Editing an antibody Fv against a Pseudoalteromonas STAS domain protein

The starting design was an antibody Fv set against a largely helical face of a STAS domain-containing protein from Pseudoalteromonas. Every structure and effect reported here was computed, not measured.

Target sequence: MIGHGKISCTWQSNILHLNVFGPFNVIGVKSAFEELKKQATICSQDTWYRIDVIDEQTLGCPEVMKIIGQTYVWSLENNCQMIAIVCANRVQLSLLNAFIEKSGLNIRAFTNQEEAIATLHNLSTQRG

Starting design, numbered sequentially along each chain: VH: EVQLQQSGAEVVRSGASVKLSCTASGFTLSDFAIHWVKQRPEKGLEWIGWIWTDDSTEYVPKFQGKATMTADTSSNTAYLQLSSLTSEDTAVYYCNAKKEFSINYVDYWGQGTLVTVSA VL: DIVMTQSQKFMSTSVGDRVSITCKASQNVDKFLAWYQQKPGQSPKLMIYSSSKRYTGVPDRFTGSGSGTDFTLTISNMQSEDLADYFCQQALEDPETFGAGTKLELK

Backbone model:
Amino acid sequence: MIGHGKISCTWQSNILHLNVFGPFNVIGVKSAFEELKKQATICSQDTWYRIDVIDEQTLGCPEVMKIIGQTYVWSLENNCQMIAIVCANRVQLSLLNAFIEKSGLNIRAFTNQEEAIATLHNLSTQRG
Amino acid sequence: EVQLQQSGAEVVRSGASVKLSCTASGFTLSDFAIHWVKQRPEKGLEWIGWIWTDDSTEYVPKFQGKATMTADTSSNTAYLQLSSLTSEDTAVYYCNAKKEFSINYVDYWGQGTLVTVSA
Amino acid sequence: DIVMTQSQKFMSTSVGDRVSITCKASQNVDKFLAWYQQKPGQSPKLMIYSSSKRYTGVPDRFTGSGSGTDFTLTISNMQSEDLADYFCQQALEDPETFGAGTKLELK
């Protein structure tokens, strides 16, 4: 079975920027998880932040959503201080806010990318 | 104290349906992912699926057509309905409430419900 | 489905021994691996989650290790109350499959 979905990763200072292109199947999201781990490890950041800019098709079936959640846990357990998720629409924002509330993970959902970047940048310089 | 109380043992006819319950006390069930697990002596532990109760979302990836998971937040109760019962469905069924995606893991189990399918 | 293999069905041991129970995943599950203890007539009890983290109330003689595909549960200074079935479970993807179990018995 062929994997679907992809991410592209770019570091800006200690903020890892993920552009996320759905739809994902399980093979695809597992592959993206390995790419995320590779990028986080190669840069050897002491502490870092993560921002995901997701497209309208990223949030998919429950099996994929489970693994996406695992990527958040992995990041936060590996020196990621906070995750910002820039949603493509209000449906995604509502779904992610519900997930964030229930999980208690240090994640915040946005609809504006500039606001998300500014938020993480302010947190990064305050710790600095 | 914290408890998941499951409904009592069931003896049901082949071809019938049964609905098992799992009621939480000491915590709010809608804050947890509810897993269901089947156990037969010769087959070990078999994961059925999970559901988030507060989103009214149902997930039955492995037992499609056989099992239906639901929840009622007002009674703090999760349900597993098994349909078209056969002898292969004779097992103990556990509910398991997990705090999904939490760094501080929480894992509560019900006592299990024996379902016996008779001819 | 990810197959979880516990190659040892039974292990004979004595009080005070160090016991190691192994579990192998058919695919990379990272560290999303749990160990459960089950005694006759009881529900499973979580012992170790995330491969190596002890659950609340679990004695420190229980140690989990491994990542990827190969995992080990080690019991140092085995006690009589540790006689039980032990199951691994992967939690990376649905279905969250279990190993067939390893039963710990007295010599």

Heavy-chain Phe101, in CDR-H3, lay against target Lys66, Gly69, Gln70, Val73 and Phe99, while heavy-chain Trp52 and Asp54 held target Lys102. Light-chain Phe32 and Leu92 met target Phe33. Around them, the light chain made salt bridges to target Lys30, Lys37, Lys66 and Glu77. Each round was compared with the best design so far, called the reference.

Round 1 made heavy-chain I103R in CDR-H3, where isoleucine had rested against target Leu76. After this edit, predicted affinity was far lower. No reliable pose emerged, and the edit was dropped. A long, charged side chain probably suited this nonpolar spot poorly, even with target Glu77 nearby.

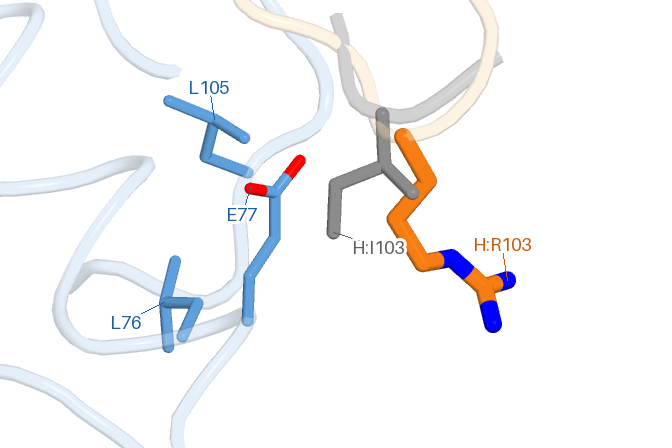
Heavy-chain I103R near target Leu76, Glu77 and Leu105, with the old side chain gray, the new one orange and target residues blue. Throughout, dashed lines are the polar contacts of just the one model drawn; the text counts only contacts that most of the models share.

Round 2 tried heavy-chain I103L, replacing the same contact with target Leu76. The predicted effect was strongly favorable for binding, and this design became the reference. Leu103 lay against target Glu77 and the loop residue Leu105. Leucine has the size of isoleucine but branches one carbon farther from the backbone, which may have fitted its nonpolar tip better between helix and loop.

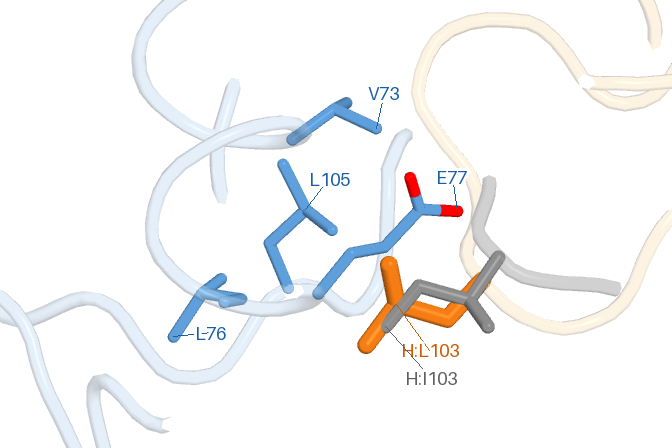
Heavy-chain I103L beside target Val73, Leu76, Glu77 and Leu105.

Round 3 paired light-chain S50T and E93F. Ser50, in CDR-L2, had grazed target Glu77, while Glu93, in CDR-L3, had formed a salt bridge with Lys30 and leaned on Ile67. With both edits, the Fv was expected to bind much worse. Its placement was uncertain, and neither edit was kept. Phenylalanine cannot pair with a lysine's charge as glutamate does, although threonine may also have contributed.

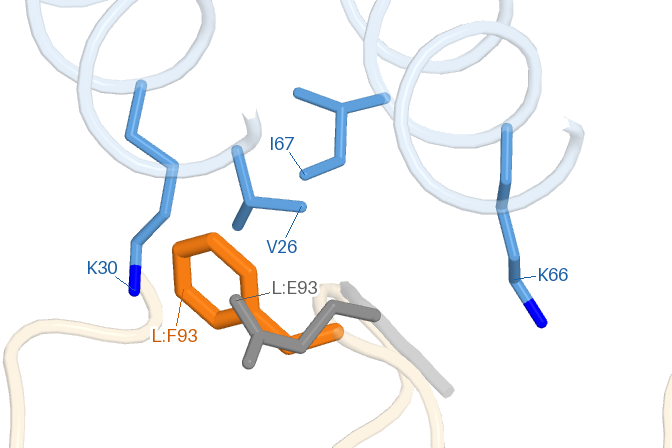
Light-chain E93F, laid onto the earlier pose, near target Lys30, Lys66 and Ile67.

Round 4 combined heavy-chain L103Y with light-chain F32L. Leu103 had contacted target Glu77 and Leu105, and Phe32, in CDR-L1, had covered Phe33 and Gln70. As far as predicted binding went, the pair was highly detrimental. It gave no dependable complex and was discarded. Tyrosine may have been too bulky, or leucine a poor substitute for a flat ring against target Phe33.

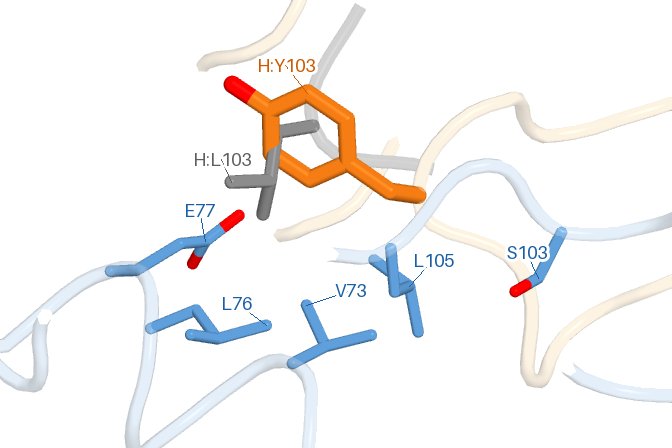
Heavy-chain L103Y among target Val73, Leu76, Glu77 and Leu105.

Round 5 introduced heavy-chain K99P and light-chain F32S. Lys99, in CDR-H3, had only brushed target Lys102, whereas Phe32 had sat against Phe33 and Gln70. The modelling suggested a far less potent binder than the reference. With no trustworthy pose, the pair was set aside. Serine removed a broad nonpolar surface and proline could have reshaped the loop, so either might have been responsible.

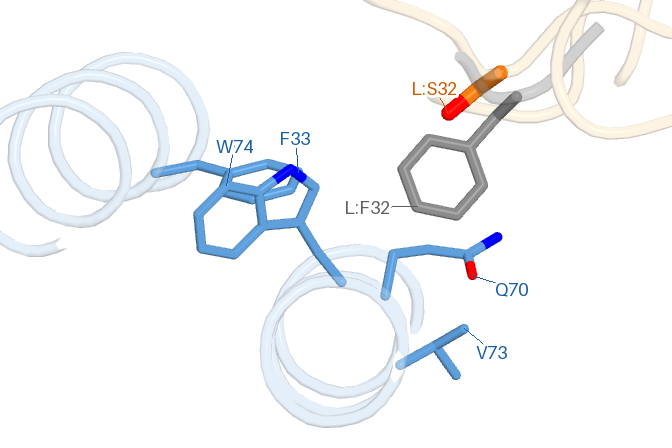
Light-chain F32S, laid onto the earlier pose, near target Phe33, Gln70 and Val73.

Round 6 made light-chain D30Q and A91L. Asp30, in CDR-L1, had paired with target Lys37, and the backbone of Ala91, in CDR-L3, had hydrogen-bonded to Gln70. After these edits, computed affinity fell steeply. The Fv could not be placed with confidence, and the reference stood. Glutamine gave up the charge that matched Lys37, while leucine may have crowded the Gln70 contact.

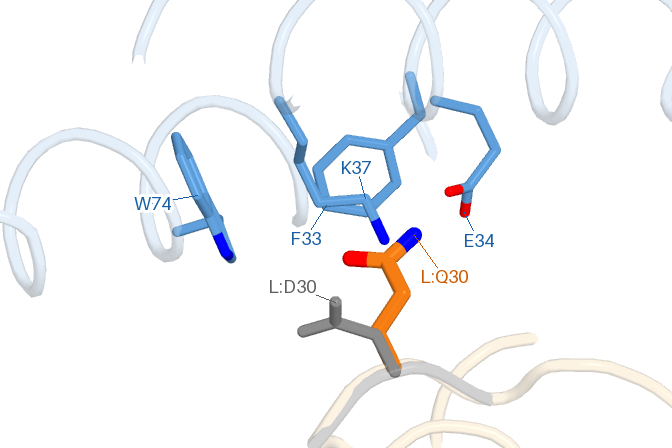
Light-chain D30Q, laid onto the earlier pose, near target Glu34 and Lys37.

Round 7 tested light-chain L92F in CDR-L3, where the reference's leucine touched target Phe33 and Gln70. The predicted effect on binding was about neutral, so the reference was unchanged. Phe92 contacted target Lys30, Phe33 and Ile67, and heavy-chain Lys99 gained a hydrogen bond to the backbone of target Lys102. However, position 92 no longer rested on Gln70, and light-chain Glu93 lost its contact with Ile67. The gains and losses may have cancelled.

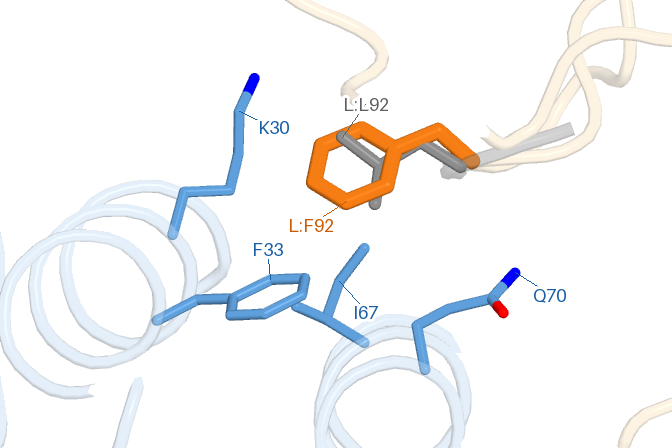
Light-chain L92F with target Lys30, Phe33, Ile67 and Gln70.

Round 8 joined light-chain F32Y and S50T. Phe32 had met target Phe33 and Gln70, and Ser50 had lain at the edge of Glu77. With these edits, the Fv was predicted to bind far worse. No convincing pose formed, and both were dropped. An added hydroxyl or methyl group might have been too much for a close fit. Both S50T variants had lost ground, but each carried a second edit, leaving the cause open.

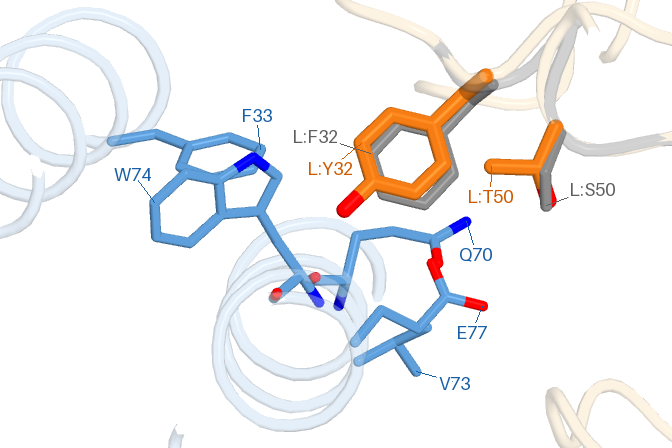
Light-chain F32Y and S50T, laid onto the earlier pose, near target Phe33, Gln70, Trp74 and Glu77.

Round 9 brought together heavy-chain K99R and light-chain L92V. Lys99 had made marginal contact with target Lys102, and Leu92 had rested on Phe33 and Gln70. For modelled binding, the combination was severely detrimental. It left the pose unresolved and was not kept. Valine may have been too short to reach Phe33, or arginine may have placed bulkier positive charge beside Lys102.

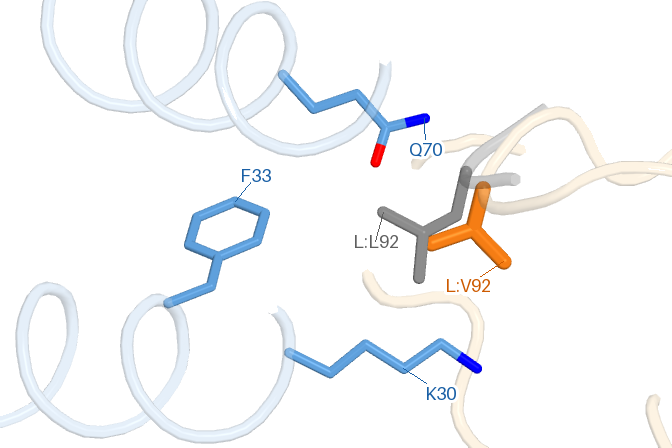
Light-chain L92V near target Lys30, Phe33 and Gln70.

Round 10 made light-chain Q27E and D94W. Gln27, in CDR-L1, had hydrogen-bonded to target Lys30, while Asp94, in CDR-L3, had pressed against Lys66 and formed a salt bridge with it. The pair was predicted to make the Fv less potent, and it was discarded. Glu27 gained a salt bridge to Lys30, but Trp94 scarcely reached Lys66, and heavy-chain Glu58 came near the like-charged target Glu63. The loss at Lys66 plausibly outweighed the gain at Lys30.

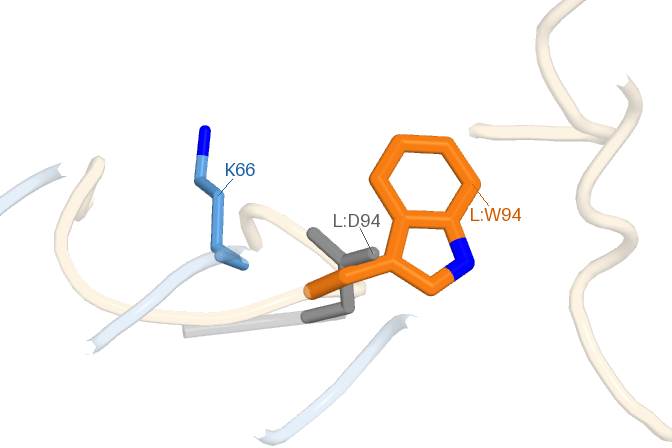
Light-chain D94W beside target Lys66.

Round 11 tried heavy-chain D55G, at a CDR-H2 position with no lasting target contact. After the edit, predicted affinity was about the same, and the reference stayed. Glycine made no steady contact either, consistent with a position outside the interface. Heavy-chain Glu58 again approached target Glu63, this time without evident cost.

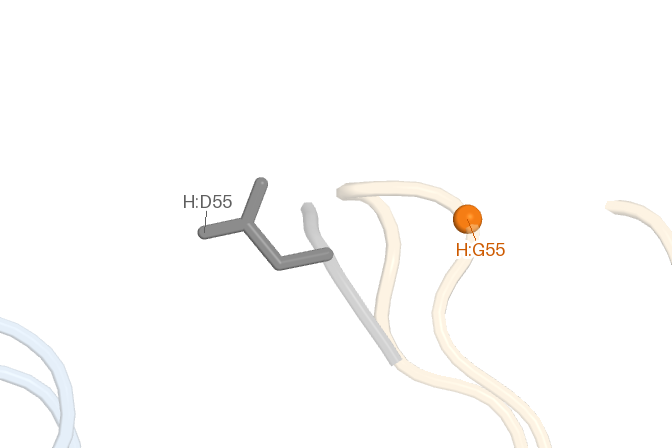
Heavy-chain D55G, with the old binder laid onto the new pose and no target residue close enough to draw.

Round 12 made heavy-chain L103M, replacing the leucine that lay against target Glu77 and Leu105. The computed effect was strongly unfavorable for binding. No reliable arrangement was found, and leucine was retained. Methionine is also nonpolar, but longer, unbranched and more flexible, so this site seemed to select for shape as well as hydrophobicity.

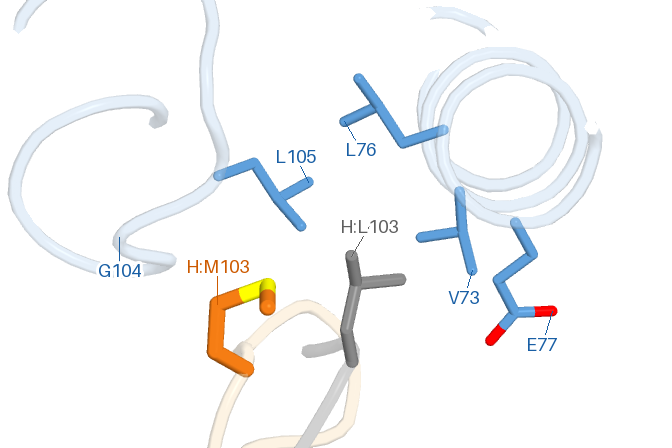
Heavy-chain L103M near target Val73, Leu76, Glu77 and Leu105.

Round 13 paired heavy-chain F101K with light-chain N28K. Phe101 had spanned target Lys66, Gly69, Gln70, Val73 and Phe99, and Asn28, in CDR-L1, had hydrogen-bonded to Glu34. With both lysines, the Fv was expected to bind much worse. Its position on the target became uncertain, and the pair was dropped. Putting charge into a largely nonpolar hollow beside Lys66 was a likely cause, though N28K was not tested alone.

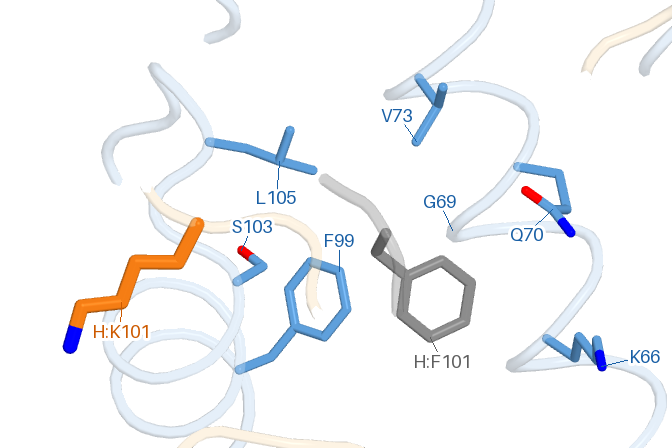
Heavy-chain F101K, laid onto the earlier pose, among target Lys66, Gly69, Gln70, Val73 and Phe99.

Round 14 combined heavy-chain S102T and light-chain E96D. Ser102, in CDR-H3, had skimmed target Ser103, and Glu96, in CDR-L3, had formed a salt bridge with Lys66. As far as predicted binding went, the pair was detrimental, and it was not kept. Thr102 lightly touched target Val73, Ser103 and Leu105, Asp96 preserved the salt bridge, and heavy-chain Glu58 again neared target Glu63. These contacts did not clearly explain the decline.

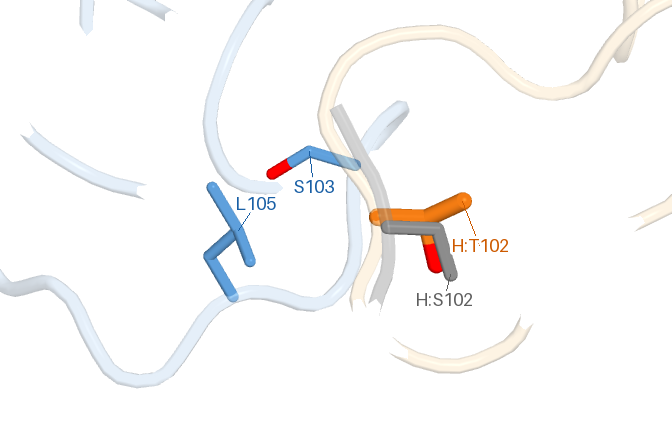
Heavy-chain S102T next to target Ser103 and Leu105.

Round 15 introduced light-chain F32I and E93R. Phe32 had covered target Phe33 and Gln70, while Glu93 had paired with Lys30 and touched Ile67. The predictions pointed to a far less potent binder. No credible pose remained, and the reference stood. Arginine put positive charge near Lys30 and isoleucine removed an aromatic face, either of which could have hurt.

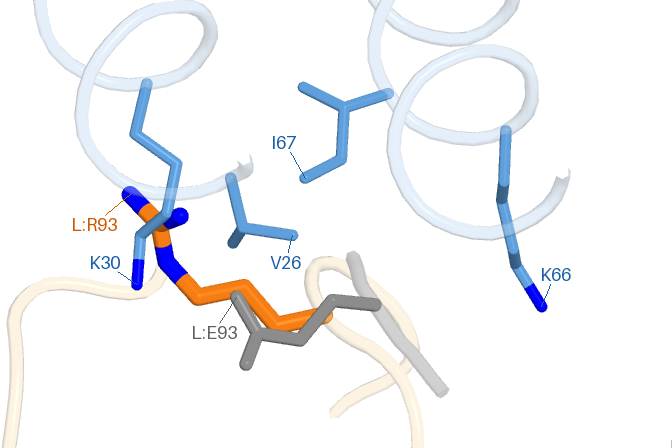
Light-chain E93R, laid onto the earlier pose, near target Lys30, Lys66 and Ile67.

Round 16 made light-chain A91V and L92F. Ala91 had hydrogen-bonded to target Gln70 through its backbone, and Leu92 had contacted Phe33 and Gln70. After these edits, predicted affinity was higher, and the design became the reference. Val91 kept the backbone bond. Phe92 lay against target Lys30, Phe33, Ile67 and Gln70, and added its own backbone hydrogen bond to Gln70. Light-chain Glu93 lost its Ile67 contact, and heavy-chain Glu58 sat near target Glu63. Since L92F alone had been about neutral, valine may have helped seat the loop against Gln70, although A91V was never tested by itself.

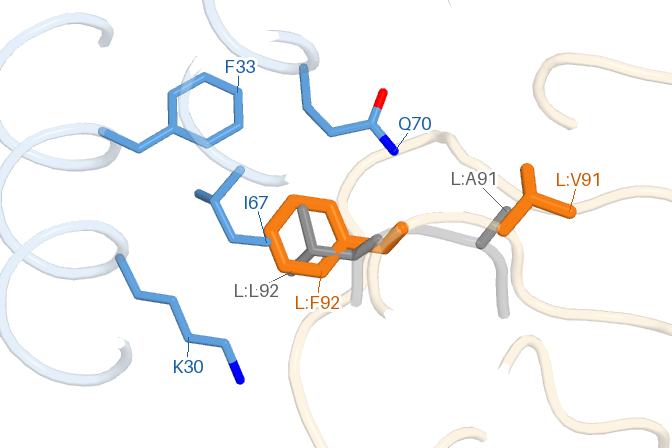
Light-chain A91V and L92F with target Lys30, Phe33, Ile67 and Gln70.

The best design overall carried heavy-chain I103L and light-chain A91V and L92F. It had a confidently modelled interface and was predicted to bind far better than the starting Fv.

Final design: VH: EVQLQQSGAEVVRSGASVKLSCTASGFTLSDFAIHWVKQRPEKGLEWIGWIWTDDSTEYVPKFQGKATMTADTSSNTAYLQLSSLTSEDTAVYYCNAKKEFSLNYVDYWGQGTLVTVSA VL: DIVMTQSQKFMSTSVGDRVSITCKASQNVDKFLAWYQQKPGQSPKLMIYSSSKRYTGVPDRFTGSGSGTDFTLTISNMQSEDLADYFCQQVFEDPETFGAGTKLELK

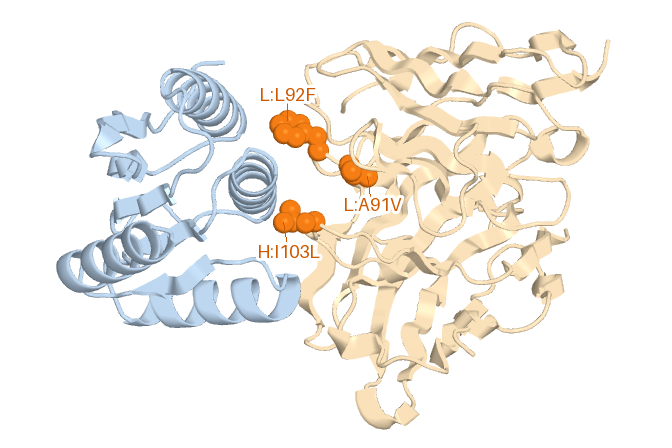
The whole final complex, with the target pale blue, the binder pale orange and side chains that differ from the start as orange spheres.

For this target, the predictions favored closely fitted nonpolar side chains bordered by complementary charges. The clearest preference was leucine at heavy-chain 103, against target Leu76, Glu77 and Leu105. Isoleucine, methionine and arginine all fared much worse there. Light-chain Val91 and Phe92 were favored together, with the ring on target Phe33 and both backbones bonded to Gln70.

The predictions also favored keeping phenylalanine at heavy-chain 101 and light-chain 32, and acidic light-chain residues facing the target's lysines: Asp30 for Lys37, Glu93 for Lys30, and Asp94 and Glu96 for Lys66. That evidence was less direct, since these positions were only edited in pairs. Heavy-chain Trp52 and Asp54 at target Lys102, and light-chain Lys53 at Glu77, persisted but went untested. The changes to avoid appeared to be placing charge in the nonpolar contacts, removing the acids opposite the lysines, and assuming that a similar side chain would fit equally well.